Researcher: The target is the POTRA domain of cell division protein DivIB from Pediococcus pentosaceus: SRVQKFSVSGNKRVSTAKILKNVSIKKNDVILTSIFKEGKFENNLLKKNTDIKDATVSISWSGKVKIKVKEN

The starting antibody Fv, numbered sequentially along each chain, is: VH: QVQLVQSGAEVKKPGASVKVSCKASGYTFTEYNINWMRQAPGQGLEWMGWIRPRSGETTYADKFQGRVTFTLDTSISTAYMELSRLRSDDTAVYYCARIDDDHGSFVYWGQGTLVTVSS VL: DVVMTQSPLSLPVTLGQPASISCRSSQSSQDSYGYIFRHWYLQKPGQSPQLLIYLVSNRASGVPDRFSGSGSGTDFTLKISRVEAEDVGVYYCMQLLQYRYTFGQGTKLEIK

Predicted complex (target, then binder):
Amino acid sequence: SRVQKFSVSGNKRVSTAKILKNVSIKKNDVILTSIFKEGKFENNLLKKNTDIKDATVSISWSGKVKIKVKEN
Amino acid sequence: QVQLVQSGAEVKKPGASVKVSCKASGYTFTEYNINWMRQAPGQGLEWMGWIRPRSGETTYADKFQGRVTFTLDTSISTAYMELSRLRSDDTAVYYCARIDDDHGSFVYWGQGTLVTVSS
Amino acid sequence: DVVMTQSPLSLPVTLGQPASISCRSSQSSQDSYGYIFRHWYLQKPGQSPQLLIYLVSNRASGVPDRFSGSGSGTDFTLKISRVEAEDVGVYYCMQLLQYRYTFGQGTKLEIK
Repeated sequence: SRVQKFSVSGNKRVSTAKILKNVSIKKNDVILTSIFKEGKFENNLLKKNTDIKDATVSISWSGKVKIKVKEN
Repeated sequence: QVQLVQSGAEVKKPGASVKVSCKASGYTFTEYNINWMRQAPGQGLEWMGWIRPRSGETTYADKFQGRVTFTLDTSISTAYMELSRLRSDDTAVYYCARIDDDHGSFVYWGQGTLVTVSS
Repeated sequence: DVVMTQSPLSLPVTLGQPASISCRSSQSSQDSYGYIFRHWYLQKPGQSPQLLIYLVSNRASGVPDRFSGSGSGTDFTLKISRVEAEDVGVYYCMQLLQYRYTFGQGTKLEIK
């Protein structure tokens, strides 16, 4: 299975486009390499966006990626 | 250099619990799940489950559901596996392991912890 | 649950001869692009398991080219073209499906 789609929530000041760029997960990525390192993608967002207080990245077996952020 | 270093061998009586530690170094601990496996003497490997370090979310293999608990101490980059109500057939070497980035297979293994359950 | 069946479970081999180990799973994990989440591990005596073959046919770093993997669907094979003394140990196939890993029973390779 592969990454099929993204949903992003909780952002007001940080654009969805910037979040998607900085999470470093791409459409068609093989989910095998991603589903056990969600914390890496969360840390990528936190490191690259000082306006983000917390991040949750959830990757389903069906290829849905949910990204929830809390801004400072 | 990624390393997983486990606690030393343990001897337990039936009915007791054991807690095995797995200290990670050489990477950011919260970025990768820790998987646990075991291997009884002369037997094959069994996957026991995993824990996500940031969230604490766990998945346990059905065989171990209700007897195994995975926990963490992120301040010292350490994962724990606790197995309760031990039986003699729980005698095994227990391993922690982490995936690699490129193909998601277990490349980084702890050295193993022998747990012996005997009366 | 996925069941992974290896054959044979015991494999005595004469040095320099070929060896073949098969692995069958009850469920395929092949996607529409042909990726199959199947790996092979070798556990040498007294050691932790080490990755041998990943994604069916790719040799891990440092693995000699006498090791090869193949297969599709539910049927997979590991081959050693010429067995050497250092190849002694237990070989495991492994599959990832829906967040869960499953190992085969293991095949113990010995020099006879």

Modeller: All structures and binding outcomes here are computed, not measured.

Researcher: True or false: with light-chain leucine 96 to glutamine, the antibody no longer binds as well.

Modeller: True, it is predicted to bind less well. In CDR-L3, leucine rests against target Leu32, Phe36 and Trp61. Glutamine only grazes the last two, and the pose shifts, costing two heavy-chain backbone hydrogen bonds to the target. A polar amide probably suits this greasy patch poorly.

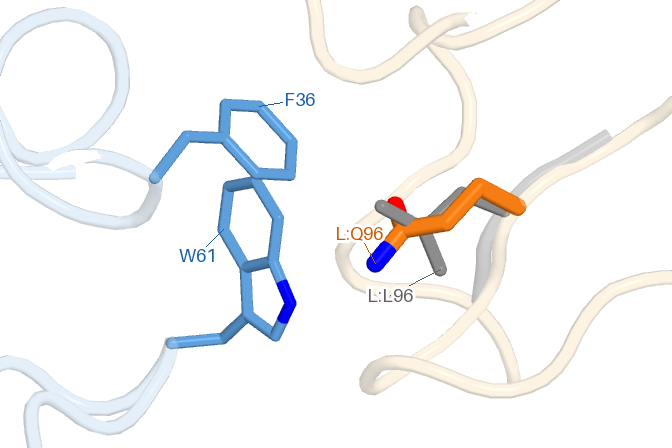
Light-chain leucine 96 to glutamine, with the old binder overlaid on the new pose: old side chain gray, new orange, target Phe36 and Trp61 blue. Here and below, any dashes link polar atoms that lie close in one sampled model; the text counts only contacts that most of the models share.

Researcher: Suppose we change light-chain tyrosine 33 to glutamate, glutamine 98 to valine and tyrosine 101 to lysine. Is that an upgrade?

Modeller: No, a large predicted downgrade. The original residues meet target Arg2, Trp61 and Phe36, respectively, and the variant has no reliable pose. Trading rings for charges may hurt, but no substitution is isolated.

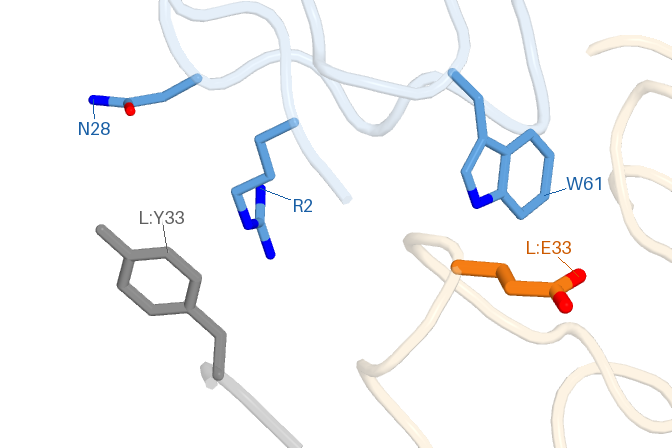
Light-chain tyrosine 33 to glutamate, overlaid on the earlier pose, with target Arg2, Asn28 and Trp61.

Researcher: Does heavy-chain serine 55 to arginine leave affinity intact?

Modeller: Yes, predicted affinity is about the same, so the parent sequence stays. This CDR-H2 serine has no steady contact, whereas arginine forms salt bridges with target Glu38 and Glu42 and touches Thr56. Light-chain Leu97 loses target Trp61, perhaps offsetting that.

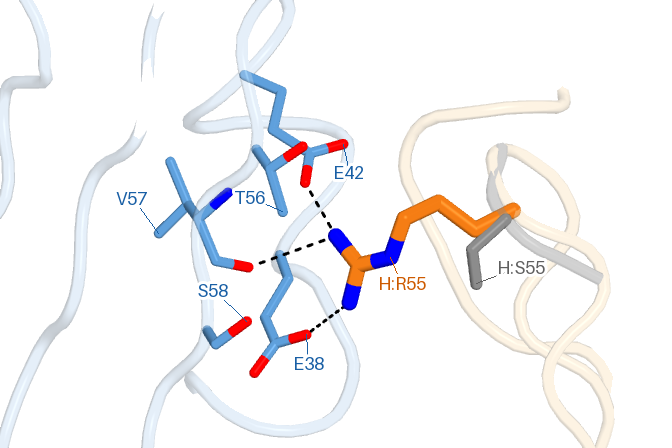
Heavy-chain serine 55 to arginine, with target Glu38, Glu42 and Thr56.

Researcher: What is the net effect of heavy-chain threonine 30 to serine, with light-chain phenylalanine 37 to tyrosine and tyrosine 99 to alanine?

Modeller: A large predicted loss, with no dependable pose. Heavy-chain Thr30 only brushes the target, but light-chain Phe37 lies against target Val30 and Leu32. Light-chain Tyr99 contacts target Ile35 and Trp61 and hydrogen-bonds to the target backbone, so its removal is a plausible, unproven cause.

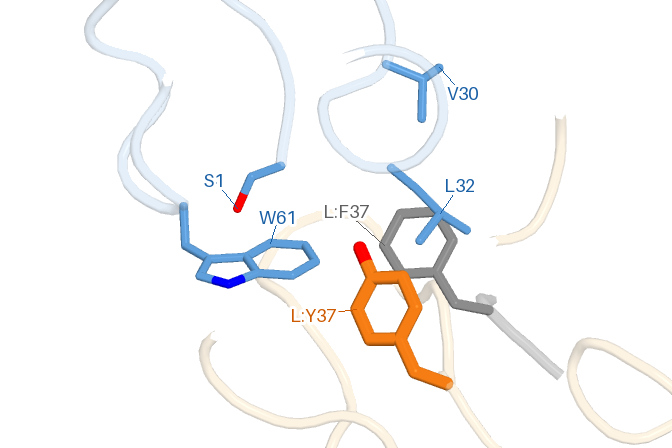
Light-chain phenylalanine 37 to tyrosine, with target Val30, Leu32 and Trp61.

Researcher: Does heavy-chain serine 55 to arginine, with light-chain leucine 96 to tyrosine and leucine 97 to valine, outperform the parent sequence?

Modeller: Yes, it is predicted to, and it becomes the parent sequence. In a shifted pose, heavy-chain Arg55 pairs with target Asp54 and touches Thr56. Light-chain Tyr96 keeps only target Phe36 of leucine's partners, and light-chain Val97 lets go of target Trp61. Arginine alone makes little difference, so the light-chain substitutions probably contribute.

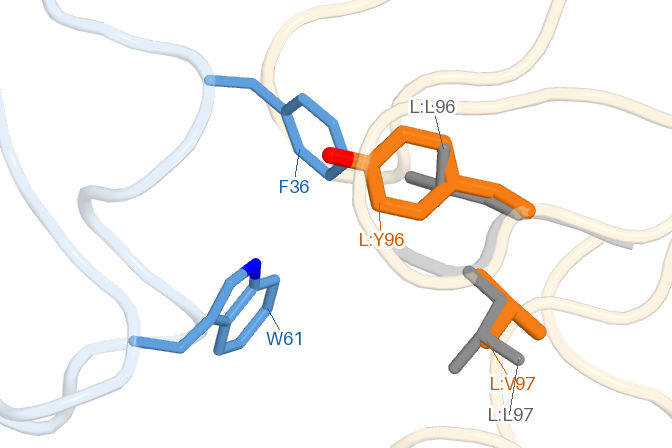
Light-chain leucine 96 to tyrosine and leucine 97 to valine, old binder overlaid on the new pose, with target Phe36 and Trp61.

Researcher: True or false: with heavy-chain arginine 52 to tyrosine, the antibody no longer binds as well.

Modeller: False; predicted binding improves, and tyrosine is kept. The CDR-H2 arginine forms salt bridges with target Glu38 and Glu42, whereas tyrosine hydrogen-bonds to Glu42. Light-chain Tyr35 gains packing against target Leu32 and Trp61, which may outweigh those bridges and some lost CDR-H3 contacts.

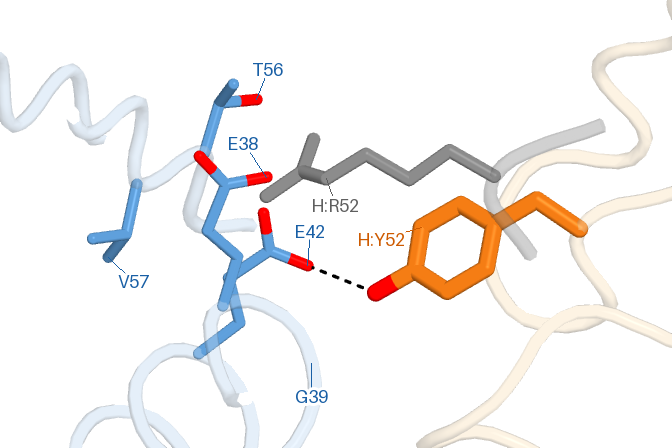
Heavy-chain arginine 52 to tyrosine, with target Glu38, Gly39 and Glu42.

Researcher: Does heavy-chain arginine 54 to histidine leave affinity intact?

Modeller: No, predicted affinity drops sharply. This CDR-H2 arginine lies along target Glu42, Asn43 and Leu46, pairing with Glu42 and hydrogen-bonding to the Gly39 backbone. Histidine yields no convincing pose, probably being too short and mostly uncharged.

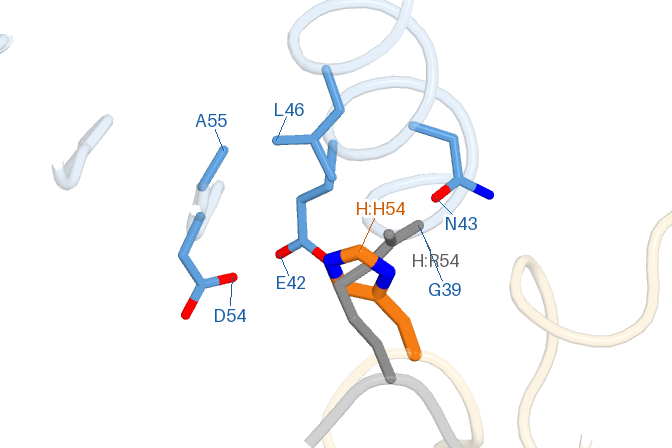
Heavy-chain arginine 54 to histidine, with target Gly39, Glu42, Asn43 and Leu46.

Researcher: Suppose we change heavy-chain tyrosine 32 to phenylalanine and aspartate 102 to threonine, plus light-chain aspartate 31 to lysine. An upgrade?

Modeller: No, a large predicted downgrade. Heavy-chain Phe32, in CDR-H1, still touches target Lys40 but loses tyrosine's hydrogen bond to it, and the pose shifts. The other two positions make little or no contact either way. The missing hydroxyl may matter, though it is not isolated.

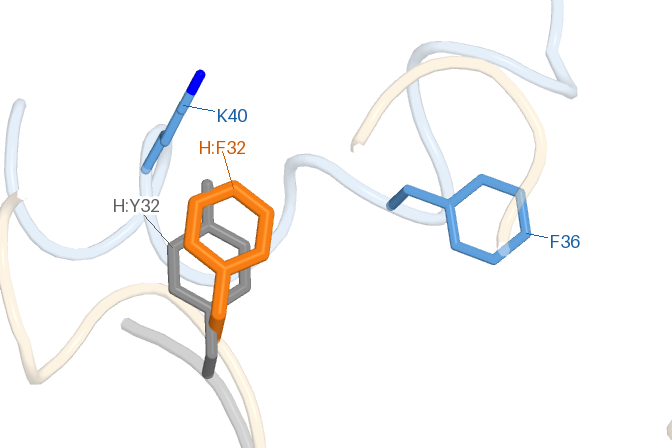
Heavy-chain tyrosine 32 to phenylalanine, with target Phe36 and Lys40.

Researcher: What is the net effect of heavy-chain arginine 54 to asparagine?

Modeller: A large predicted loss, without a trustworthy pose. Short, neutral asparagine cannot replace the salt bridge to target Glu42, again suggesting that reach and charge matter.

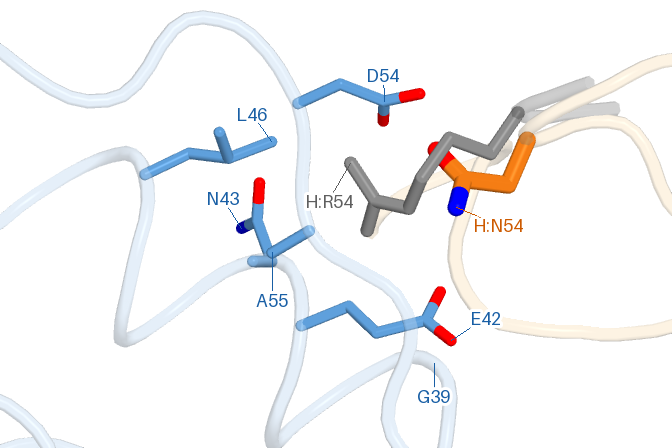
Heavy-chain arginine 54 to asparagine, overlaid on the earlier pose, with target Gly39, Glu42 and Leu46.

Researcher: Does heavy-chain glycine 104 to alanine outperform the parent sequence?

Modeller: No, it is predicted to underperform badly. This CDR-H3 glycine only skims target Phe36, yet alanine leaves no reliable pose. Contacts do not explain that; perhaps the loop needs glycine's smallness or flexibility.

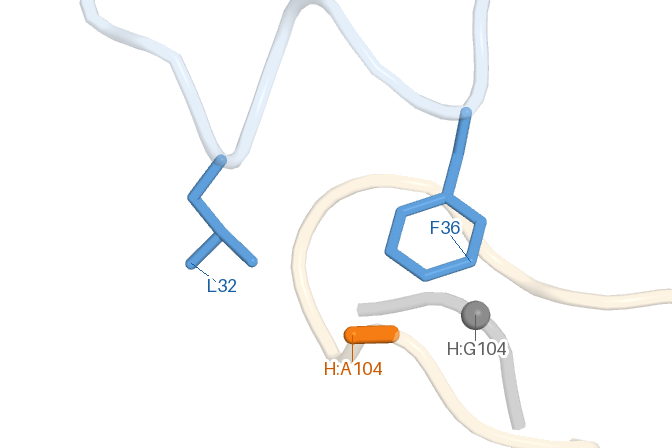
Heavy-chain glycine 104 to alanine, with target Leu32 and Phe36.

Researcher: True or false: with heavy-chain arginine 54 to tyrosine, arginine 55 to glutamate and glycine 104 to glutamate, the antibody no longer binds as well.

Modeller: True, predicted binding is far weaker, with no credible pose. Both arginines pair with target Glu42 in the parent sequence, so an acid there may be repelled. Losing the glycine beside target Phe36 could also be responsible.

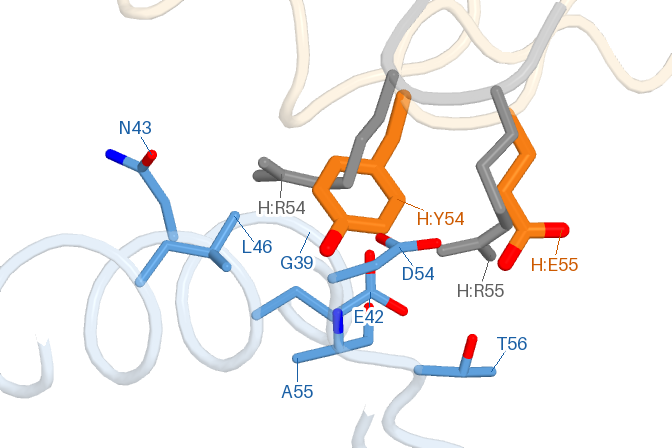
Heavy-chain arginine 54 to tyrosine and arginine 55 to glutamate, overlaid on the earlier pose, with target Glu42, Asp54 and Thr56.

Researcher: Suppose we change heavy-chain glycine 104 to methionine. Is that an upgrade?

Modeller: No, a steep predicted downgrade. Methionine might seem a good partner for target Phe36, but no dependable pose emerges. As with alanine, the loop may not accommodate a side chain here.

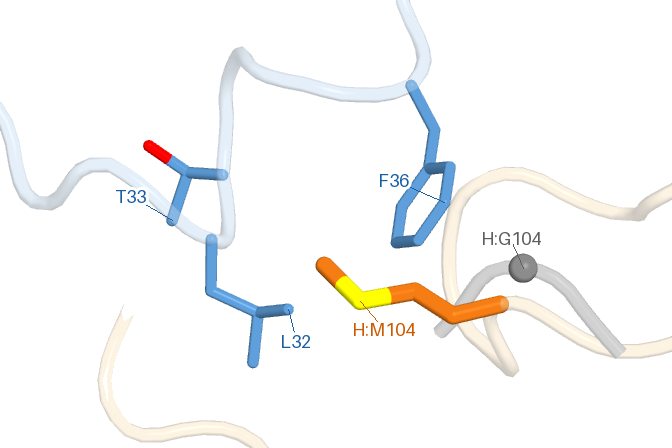
Heavy-chain glycine 104 to methionine, overlaid on the earlier pose, with target Leu32, Thr33 and Phe36.

Researcher: Does heavy-chain aspartate 102 to threonine alone leave affinity unchanged?

Modeller: No, predicted affinity increases, and threonine joins the parent sequence. Either residue only brushes target Leu32 and Lys37, but neighbouring heavy-chain Asp101 regains a backbone hydrogen bond to target Lys37, suggesting a better-seated CDR-H3. The earlier loss involving this threonine probably reflects the accompanying substitutions.

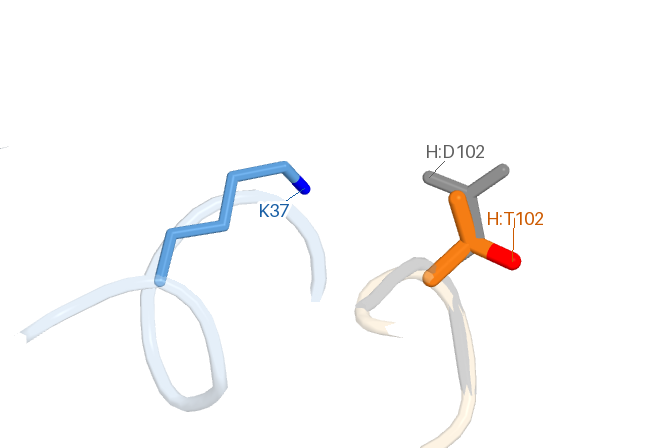
Heavy-chain aspartate 102 to threonine, with target Lys37.

Researcher: What is the net effect of heavy-chain threonine 30 to serine and histidine 103 to asparagine, with light-chain tyrosine 96 to glutamine?

Modeller: A large predicted loss. Serine gains a hydrogen bond to target Asn43, but the hold on target Phe36 loosens: glutamine merely grazes it, asparagine drops histidine's faint contact, and heavy-chain Asp101 stops packing there. That aspartate also loses its backbone bond to target Lys37.

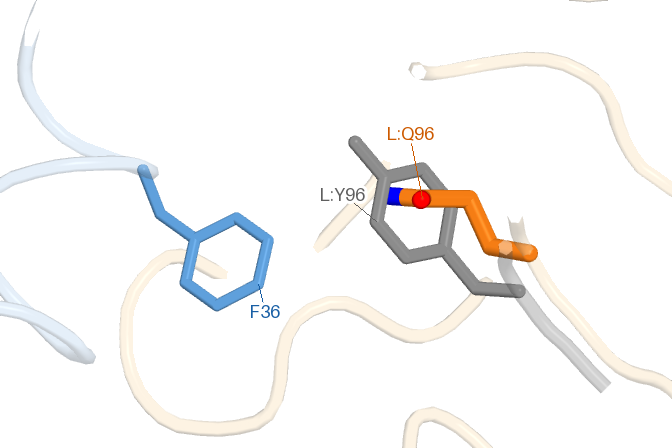
Light-chain tyrosine 96 to glutamine, with target Phe36.

Researcher: Do heavy-chain threonine 30 to serine and histidine 103 to asparagine, with light-chain glutamine 98 to glutamate, outperform the parent sequence?

Modeller: No, predicted binding is alike, so none is kept. Serine just reaches target Asn43, asparagine skims target Phe36 as histidine does, and light-chain position 98 has no steady contact either way. This points to light-chain Gln96 as the previous trial's problem.

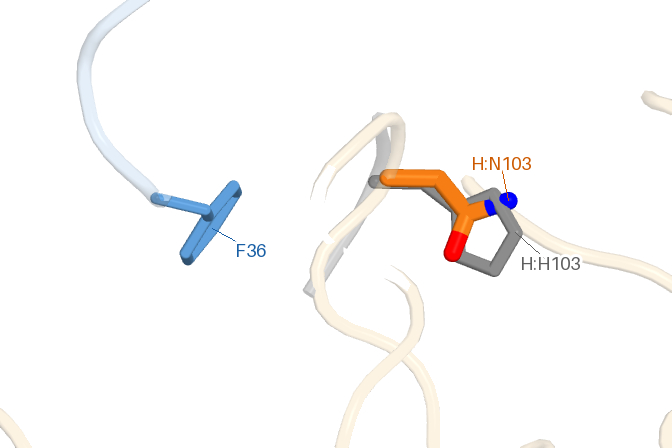
Heavy-chain histidine 103 to asparagine, with target Phe36.

Researcher: True or false: with light-chain tyrosine 96 to glutamine alone, the antibody no longer binds as well.

Modeller: True, it is predicted to bind far less well. Tyrosine sits against target Phe36, and glutamine gives no reliable pose. Since glutamine also trails leucine, this position appears to need nonpolar surface.

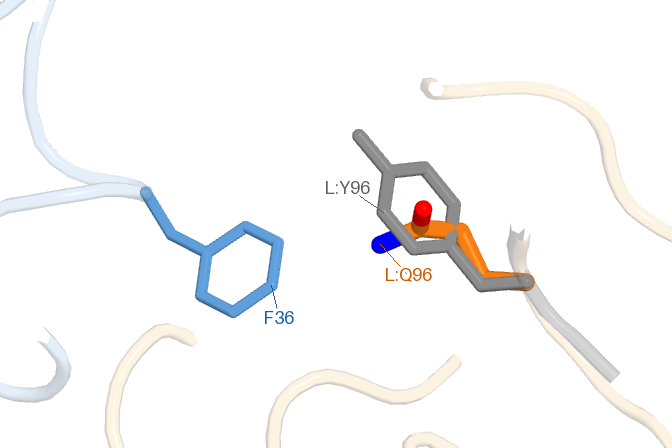
Light-chain tyrosine 96 to glutamine, overlaid on the earlier pose, with target Phe36.

Researcher: Which design is best overall?

Modeller: The one carrying heavy-chain Tyr52, Arg55 and Thr102 with light-chain Tyr96 and Val97. It has a confidently modelled interface and is predicted to bind far better than the start: VH: QVQLVQSGAEVKKPGASVKVSCKASGYTFTEYNINWMRQAPGQGLEWMGWIYPRRGETTYADKFQGRVTFTLDTSISTAYMELSRLRSDDTAVYYCARIDDTHGSFVYWGQGTLVTVSS VL: DVVMTQSPLSLPVTLGQPASISCRSSQSSQDSYGYIFRHWYLQKPGQSPQLLIYLVSNRASGVPDRFSGSGSGTDFTLKISRVEAEDVGVYYCMQYVQYRYTFGQGTKLEIK

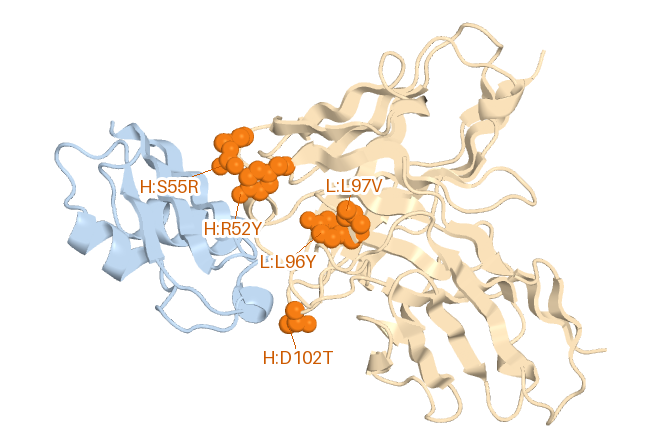
The final complex, target pale blue and binder pale orange, with side chains that differ from the start as orange spheres.

Researcher: What does this target want from a binder?

Modeller: The predictions favor nonpolar and aromatic cover for target Leu32, Phe36 and Trp61, supplied by light-chain Tyr33, Tyr35, Phe37 and Tyr96 and heavy-chain Ile99. Around target Glu42, they favor long, positive side chains at heavy-chain 54 and 55, with a hydrogen-bonding tyrosine at 52. Target Lys37, Lys40 and Asn43 find polar partners among heavy-chain Glu31, Tyr32 and Asp101, with threonine preferred over aspartate at heavy-chain 102.

They disfavor glutamine at light-chain 96, replacing heavy-chain Arg54, and enlarging heavy-chain Gly104, however slight its contact looks.